Reshaping a minibinder against a DUF3237 protein

The target is a DUF3237 domain-containing protein from Oscillospiraceae, possibly one domain of it: MTELIVTINVTTYDAYMFDSENSRVVMIPFSGVAEGNYFAGKTIADGIDTQITAGGSFTLSARYMLEGTDRSGEKCRLFIENNGTSLDNCVPKIYTDSKELAFLESARLTADVECVANGVVVRIYMHS

The starting binder has 64 residues: MERNIIVEYEGKTYDAEEFLKLLKEEYSPSDARYQVLYNLVWIGLRFGGEFEIEKLDVRIYEAE

Predicted complex (target, then binder):
């Protein structure tokens, strides 16, 4: 069973980067607005998408914290780390101070990242 | 010097120079497509390899 947990509309506006002989590092700050049946909220500070190329390997990692409300209407925070080696294979992890959403911390999650103008749409699914 | 890289993107074929120019013309540096695709070409030119991103309709590989 696959269930949509949240949709996050991400806006990007800058990129910071450098190359060296053996690596390339990119940081892309972003803001996000989350909506869905389980949680709705916004990033409380810019998230960072970090893309590192080293020794022929490529990784991307986005880390961000959102504040909003859970299904009970209680204010809470989610911290999300979405890691992958391609846009096709990102795996998110979620941490939260919500009692109602605590099950997400051990859930099997996937993230779909859809590229759009000025950002991405991230859809996080739970698999059971 | 650098390896000879071919990029097949959205049904068209490019060499590395042509493709990097396309990225700069079509996308801002903050676009996820720009940086991800730029990084894979960067790897290909230096280390070789073959990469595919299905959701972007792209394949990057070293010419034979």
């Amino acid at each position: 069973m696959t269930e949509l947990i949240v949709t996050i509309n991400v806006t990007t506006y800058d990129a910071y980067m450098f190359d060296s002989e053996n690596s390339r590092v990119v940081m892309i700050p972003f803001s996000g607005v989350a909506e869905g049946n389980y949680f709705a909220g916004k990033t409380i500070a810019d998230g960072i998408d970090t893309q590192i190329t080293a020794g022929g390997s490529f990784t991307l990692s986005a880390r961000y914290m959102l504040e909003g409300t859970d299904r009970s209407g209680e204010k809470c925070r989610l911290f999300i780390e979405n890691n992958g080696t391609s846009l096709d294979n990102c795996v998110p992890k979620i941490y939260t101070d919500s009692k109602e959403l605590a099950f997400l911390e051990s859930a099997r999650l996937t993230a779909d990242v859809e590229c759009v103008a000025n950002g991405v749409v991230v859809r996080i699914y739970m698999h059971s | 010097m650098e390896r000879n890289i071919i990029v097949e993107y959205e049904g068209k074929t490019y060499d590395a120079e042509e493709f990097l120019k396309l990225l700069k013309e079509e996308y801002s540096p903050s676009d996820a497509r720009y940086q991800v695709l730029y990084n894979l070409v960067w790897i290909g030119l230096r280390f070789g390899g073959e990469f595919e991103i299905e959701k972007l309709d792209v394949r990057i590989y070293e010419a034979e």

The site is a patch of target strands and their loops. The binder's second helix lies across the target's Arg24, Val26, Thr53 and Phe58, while a later binder loop meets the target's Leu87 and Asp88. All structures and outcomes here are predictions from models, with no experimental test behind them. Each round swaps binder residues in the template, the best design so far.

Round 1 swaps arginine 33 to aspartate. The arginine rests against the target's Cys115. The variant scores far below the template, and no reliable binding position emerges. A short, negative side chain probably cannot replace arginine's long reach along this surface.

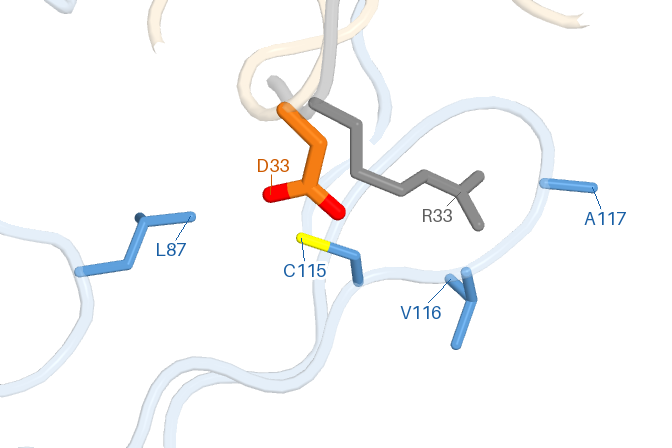
Arginine 33 (gray, old) to aspartate (orange, new), overlaid on the template's pose, with target Leu87, Cys115, Val116 and Ala117 in blue. In every panel, a dashed line is a polar contact in that particular model; only those that persist from model to model count as bonds in the text.

Round 2 changes isoleucine 53, which grazes target residues Ser86 to Asp88, to lysine. It scores about level with the template. The lysine finds no lasting partner, suggesting a peripheral position.

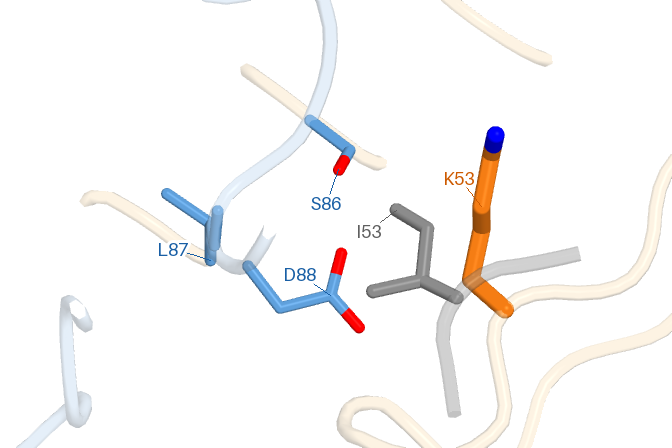
Isoleucine 53 to lysine beside target Ser86, Leu87 and Asp88.

Round 3 tries asparagine 39 to serine. The asparagine hydrogen-bonds to the target's Arg24 and Gln51 and leans on Phe58. This design scores above the template and replaces it. Serine gives up Gln51 but keeps the other partners, so a smaller polar group may simply fit more comfortably.

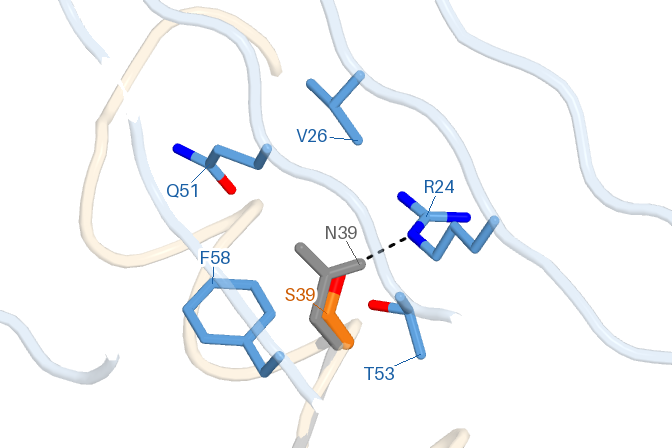
Asparagine 39 to serine among target Arg24, Gln51 and Phe58.

Round 4 takes the new serine 39, with its links to target Arg24 and Phe58, to tyrosine. The result falls far below the template, and the binder cannot be placed with confidence. The ring is probably too large for this space.

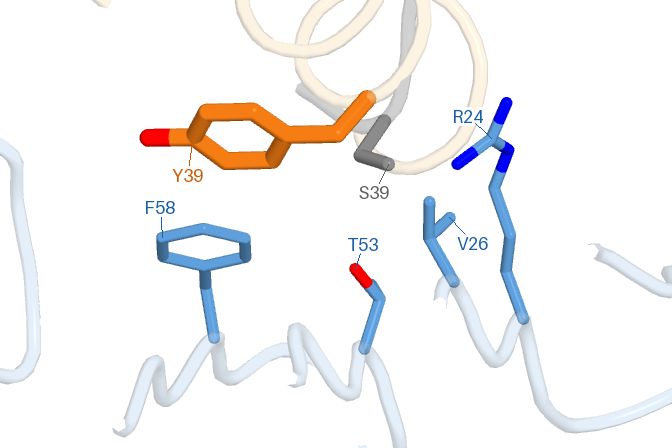
Serine 39 to tyrosine near target Arg24, Val26, Thr53 and Phe58.

Round 5 combines glutamine 35 to isoleucine, tyrosine 38 to tryptophan and glutamate 54 to tyrosine. On the target, Gln35 hydrogen-bonds to Arg24 and touches Val26 and Ile28, Tyr38 lies against Arg24, and Glu54 bonds through its backbone to Asp88. Together they score below the template. Ile35 adds target Ala15 but loses the Arg24 bond, and binder Lys55 loses bonds to the target backbone. These losses may matter, though no single swap can be blamed.

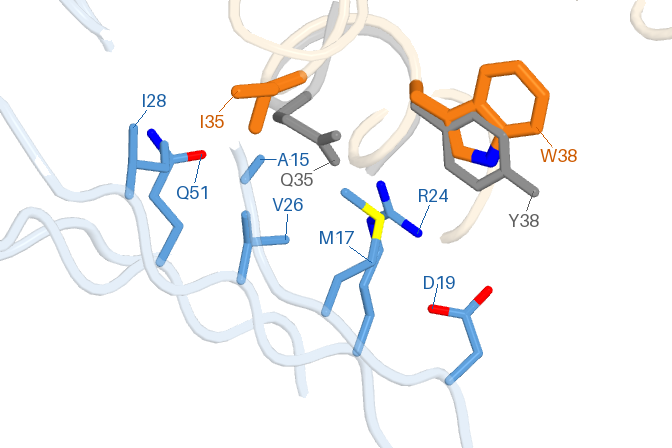
Glutamine 35 to isoleucine and tyrosine 38 to tryptophan near target Ala15, Arg24, Val26 and Ile28.

In round 6, the swap is phenylalanine 47 to tyrosine, where the ring covers the target's Gly55 and Gly56. The score hardly moves. Tyrosine covers the same glycines, and its hydroxyl apparently adds nothing.

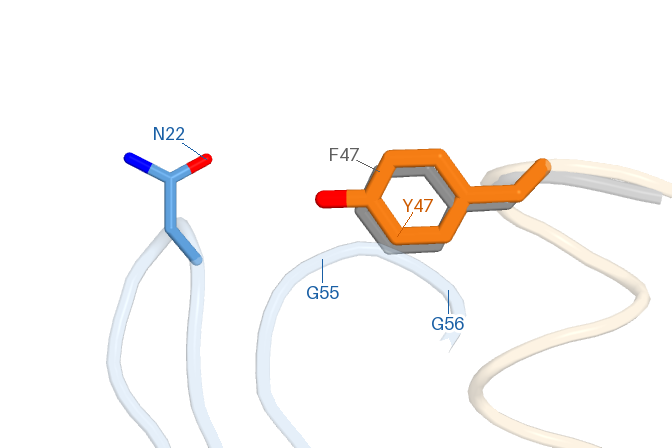
Phenylalanine 47 to tyrosine by target Asn22, Gly55 and Gly56.

Round 7 changes tyrosine 38, lying against target Arg24, to phenylalanine. It scores on a par with the template. The contact survives, suggesting that the ring, a good partner for arginine's flat charged group, matters more than the hydroxyl.

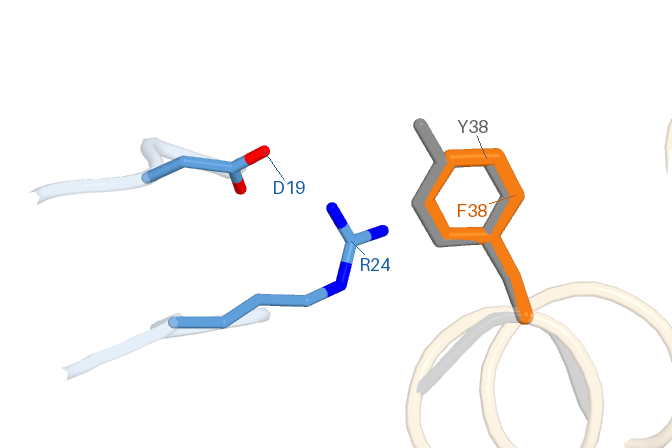
Tyrosine 38 to phenylalanine beside target Asp19 and Arg24.

Round 8 swaps leucine 56, which sits against the target's Leu87, to methionine. This one scores below the template. Methionine only brushes Leu87, and neighboring binder Lys55 loses its packing there and its backbone bond to target Asp88. Branched leucine probably seats this loop better than a flexible chain does.

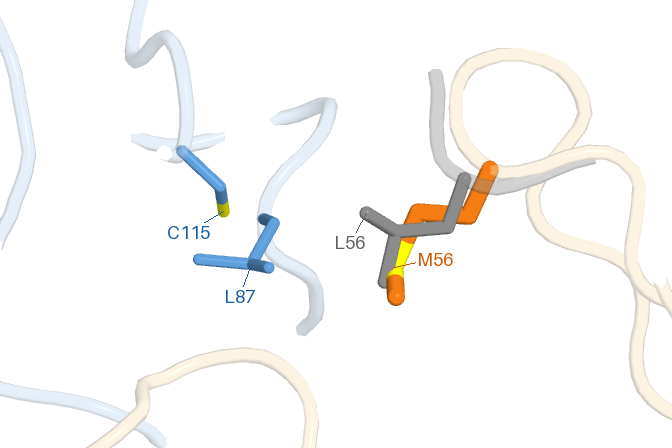
Leucine 56 to methionine near target Leu87 and Cys115.

Round 9 tries glutamate 52 to tyrosine, at a position that scarcely reaches target Asp88. The two designs score much alike. Tyrosine is just as marginal, so it likely has little to contribute.

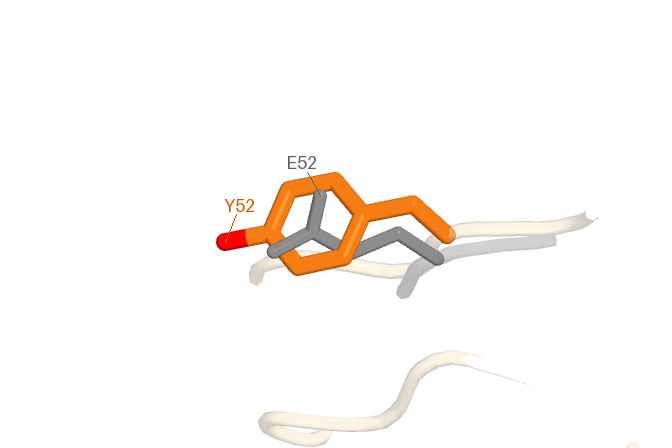
Glutamate 52 to tyrosine, with no target residue close enough to draw.

Round 10 changes serine 30 to proline. The serine touches target Thr12, Tyr13 and Asp14, and its backbone hydrogen-bonds to Thr12. The score is essentially unchanged. Proline preserves all of this, so the serine hydroxyl seems dispensable.

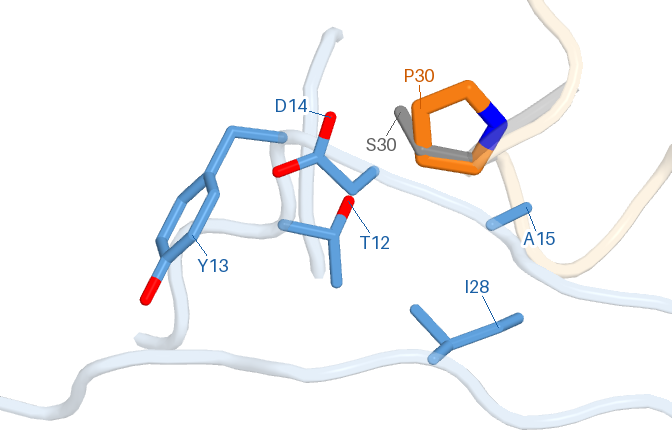
Serine 30 to proline against target Thr12, Tyr13 and Asp14.

Round 11 joins arginine 33 to aspartate, glutamate 54 to proline and lysine 55 to aspartate. On the target, Arg33 touches Cys115 and Glu54 bonds to Asp88, while Lys55 forms a salt bridge with Asp112 and hydrogen bonds with Leu87, Asp88 and Val113. The combination scores far below the template, with no dependable pose. Asp33 did as much alone, so the other swaps cannot be judged, although Asp55 would be expected to repel the target's aspartates.

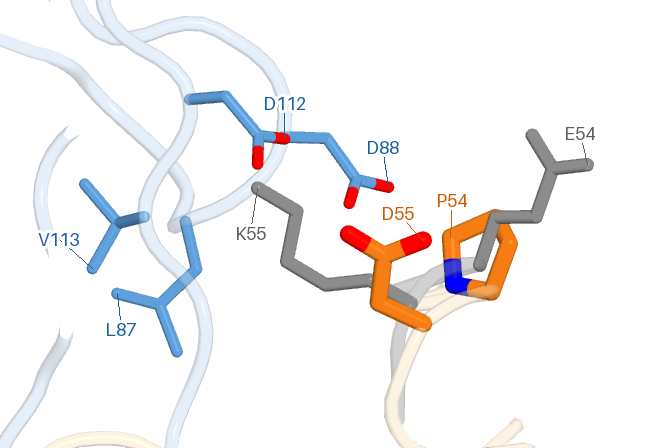
Lysine 55 to aspartate and glutamate 54 to proline, overlaid on the template's pose, near target Leu87, Asp88, Asp112 and Val113.

Round 12 makes serine 39 to tyrosine, leucine 40 to phenylalanine and phenylalanine 47 to methionine. Ser39 bonds to target Arg24 and shares target Phe58 with Leu40, while Phe47 covers target Gly55 and Gly56. The design lands far below the template, and its placement is uncertain. Tyr39 alone had this effect, so little can be learned about its companions.

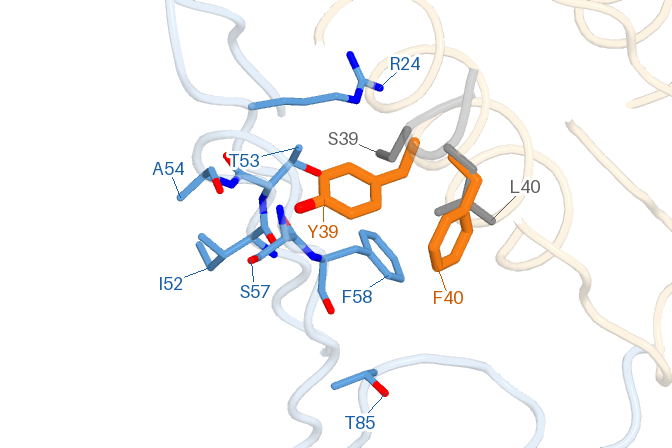
Serine 39 to tyrosine and leucine 40 to phenylalanine, overlaid on the template's pose, near target Arg24, Thr53 and Phe58.

Round 13 swaps tyrosine 38, the ring against target Arg24, to lysine. It scores far below the template. The lysine turns up at target Leu87, forming a salt bridge with Asp88, which implies that the binder has shifted. Losing the ring and facing Arg24 with a like charge plausibly disfavor the original pose.

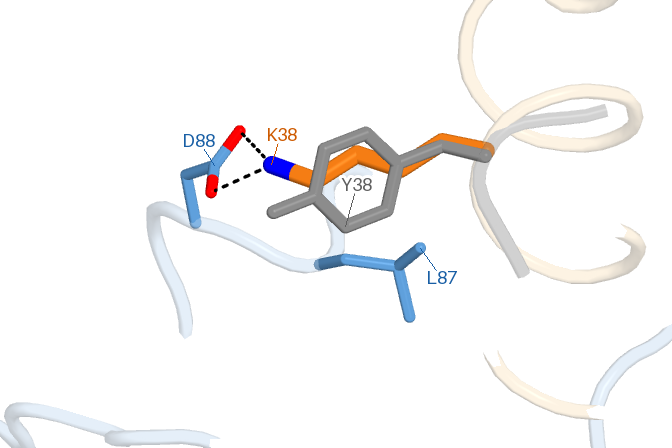
Tyrosine 38 to lysine, with the old binder overlaid on the new pose, by target Leu87 and Asp88.

Round 14 tests glutamate 54 to tyrosine alone. The glutamate's backbone bonds to target Asp88, with their negative charges close together. The variant scores about even with the template. Tyrosine keeps the bond and packs against Asp88, so the charge clash seems minor. Round 5's drop therefore probably involved position 35 or 38.

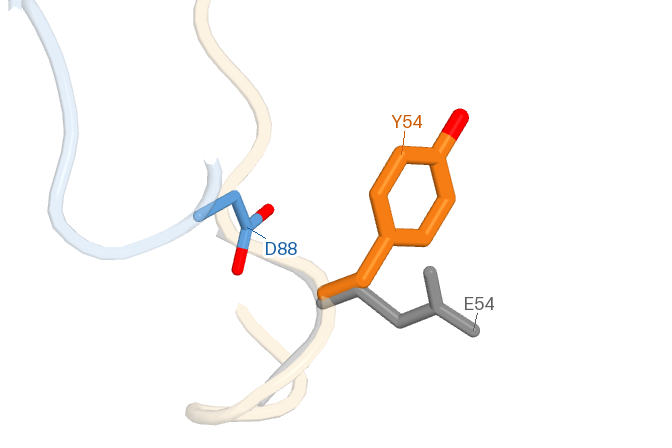
Glutamate 54 to tyrosine beside target Asp88.

Round 15 changes tyrosine 38 to alanine, removing the ring from target Arg24. The score comes in below the template's. Alanine hardly reaches Arg24, and binder Trp42 loses its bond to target Asp19. New contacts elsewhere apparently cannot make up for the ring.

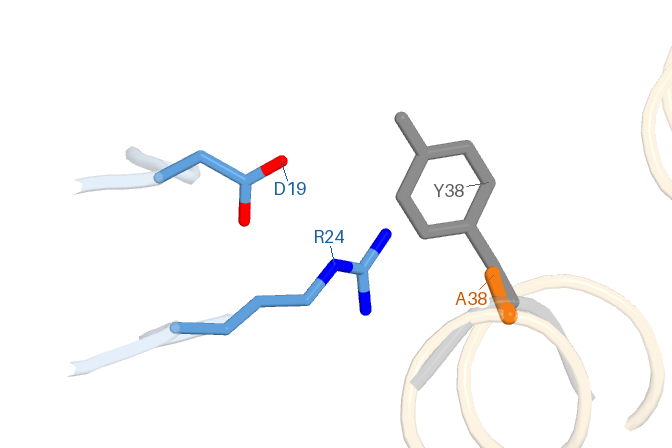
Tyrosine 38 to alanine near target Asp19 and Arg24.

Round 16 tries alanine 32 to isoleucine. The alanine only skims the target's Cys115 and Val120. The variant scores above the template and is carried forward. Isoleucine reaches target Leu87 and Val120, probably filling a hydrophobic space that alanine left open.

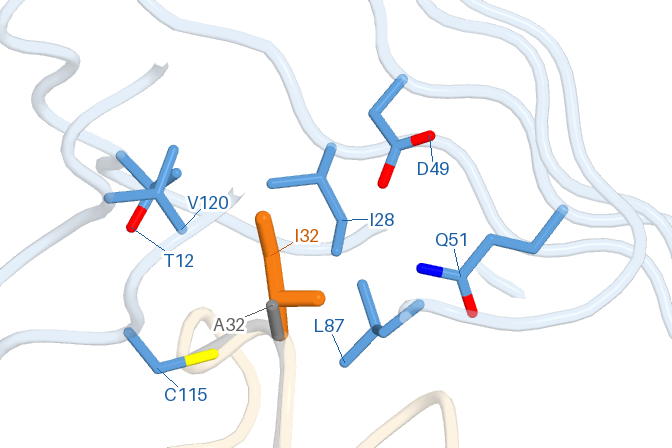
Alanine 32 to isoleucine among target Thr12, Leu87, Cys115 and Val120.

Round 17 swaps isoleucine 43, which touches target Thr53, Gly56 and Phe58, to leucine. It scores roughly the same as the template. Leucine trades Phe58 for Ser57, and binder Trp42 loses target Asp19 and Asn22. Either hydrophobic shape seems acceptable.

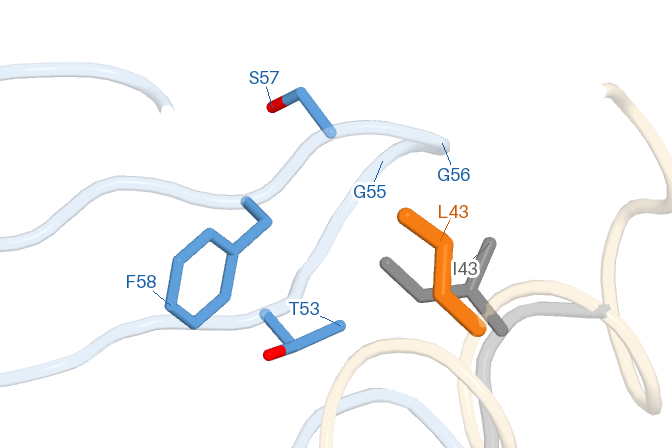
Isoleucine 43 to leucine by target Thr53, Gly56, Ser57 and Phe58.

Round 18 combines isoleucine 43 to leucine, phenylalanine 47 to tryptophan and isoleucine 53 to valine. On the target, Ile43 touches Thr53, Gly56 and Phe58, Phe47 covers Gly55 and Gly56, and Ile53 grazes Ser86 to Asp88. The trio scores above the template, and all three swaps are kept. Leu43 repeats its earlier shift, Val53 stays peripheral, and Trp47 extends onto target Ala54. A broader ring over exposed backbone is a plausible explanation, but tryptophan is not tested alone.

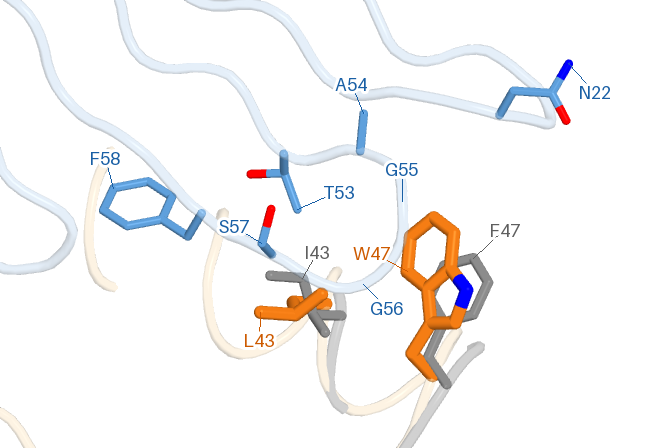
Isoleucine 43 to leucine and phenylalanine 47 to tryptophan along target Thr53 to Phe58.

Round 19 makes glutamine 35 to histidine, serine 39 to glutamine and arginine 46 to phenylalanine. Gln35 and Ser39 each bond to target Arg24, the former also touching Val26 and Ile28 and the latter Phe58, while Arg46 just reaches target Glu21. The set scores below the template. Gln39 gains hydrogen bonds and Phe46 packs on Glu21, but His35 lacks the Arg24 bond, and binder Trp42 leaves target Ser23 and Thr53. Crowding at 39 or the lost bond could be responsible, but the swaps cannot be separated.

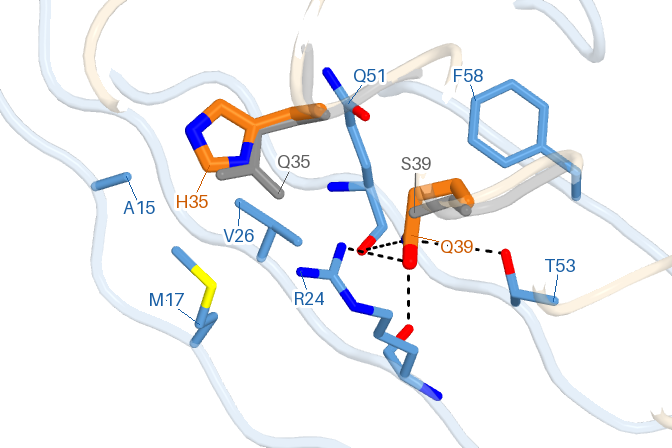
Serine 39 to glutamine and glutamine 35 to histidine near target Met17, Arg24, Gln51 and Thr53.

The best design comes from round 18 and carries Ile32, Ser39, Leu43, Trp47 and Val53. It scores far above the start, with a confidently predicted interface: MERNIIVEYEGKTYDAEEFLKLLKEEYSPSDIRYQVLYSLVWLGLRWGGEFEVEKLDVRIYEAE

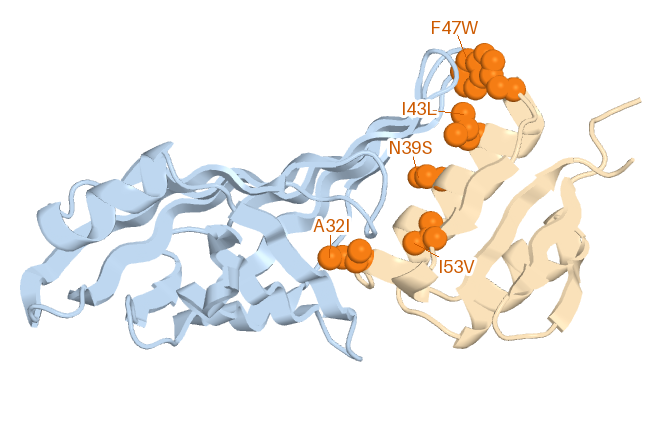
The final complex, with the target pale blue, the binder pale orange and the changed side chains as orange spheres.

For this target, the predictions favor a helix that surrounds the target's Arg24 with an aromatic ring at binder position 38, a small hydrogen-bonding residue at 39, Trp42 and probably Gln35. They favor isoleucine at 32, near target Val120, and isoleucine or leucine at 43. Position 47 suits an aromatic ring over the target's glycine loop, with tryptophan in the best combination. Binder Val36 and Leu40 stay against target Phe58, Arg33 against Cys115, Leu56 against Leu87, and Lys55 paired with Asp112, though not all were tested individually. Binder positions 30, 52, 53 and 54 tolerate the single swaps tried. The predictions argue against aspartate at 33, lysine or alanine at 38, a bulky ring at 39 and methionine at 56.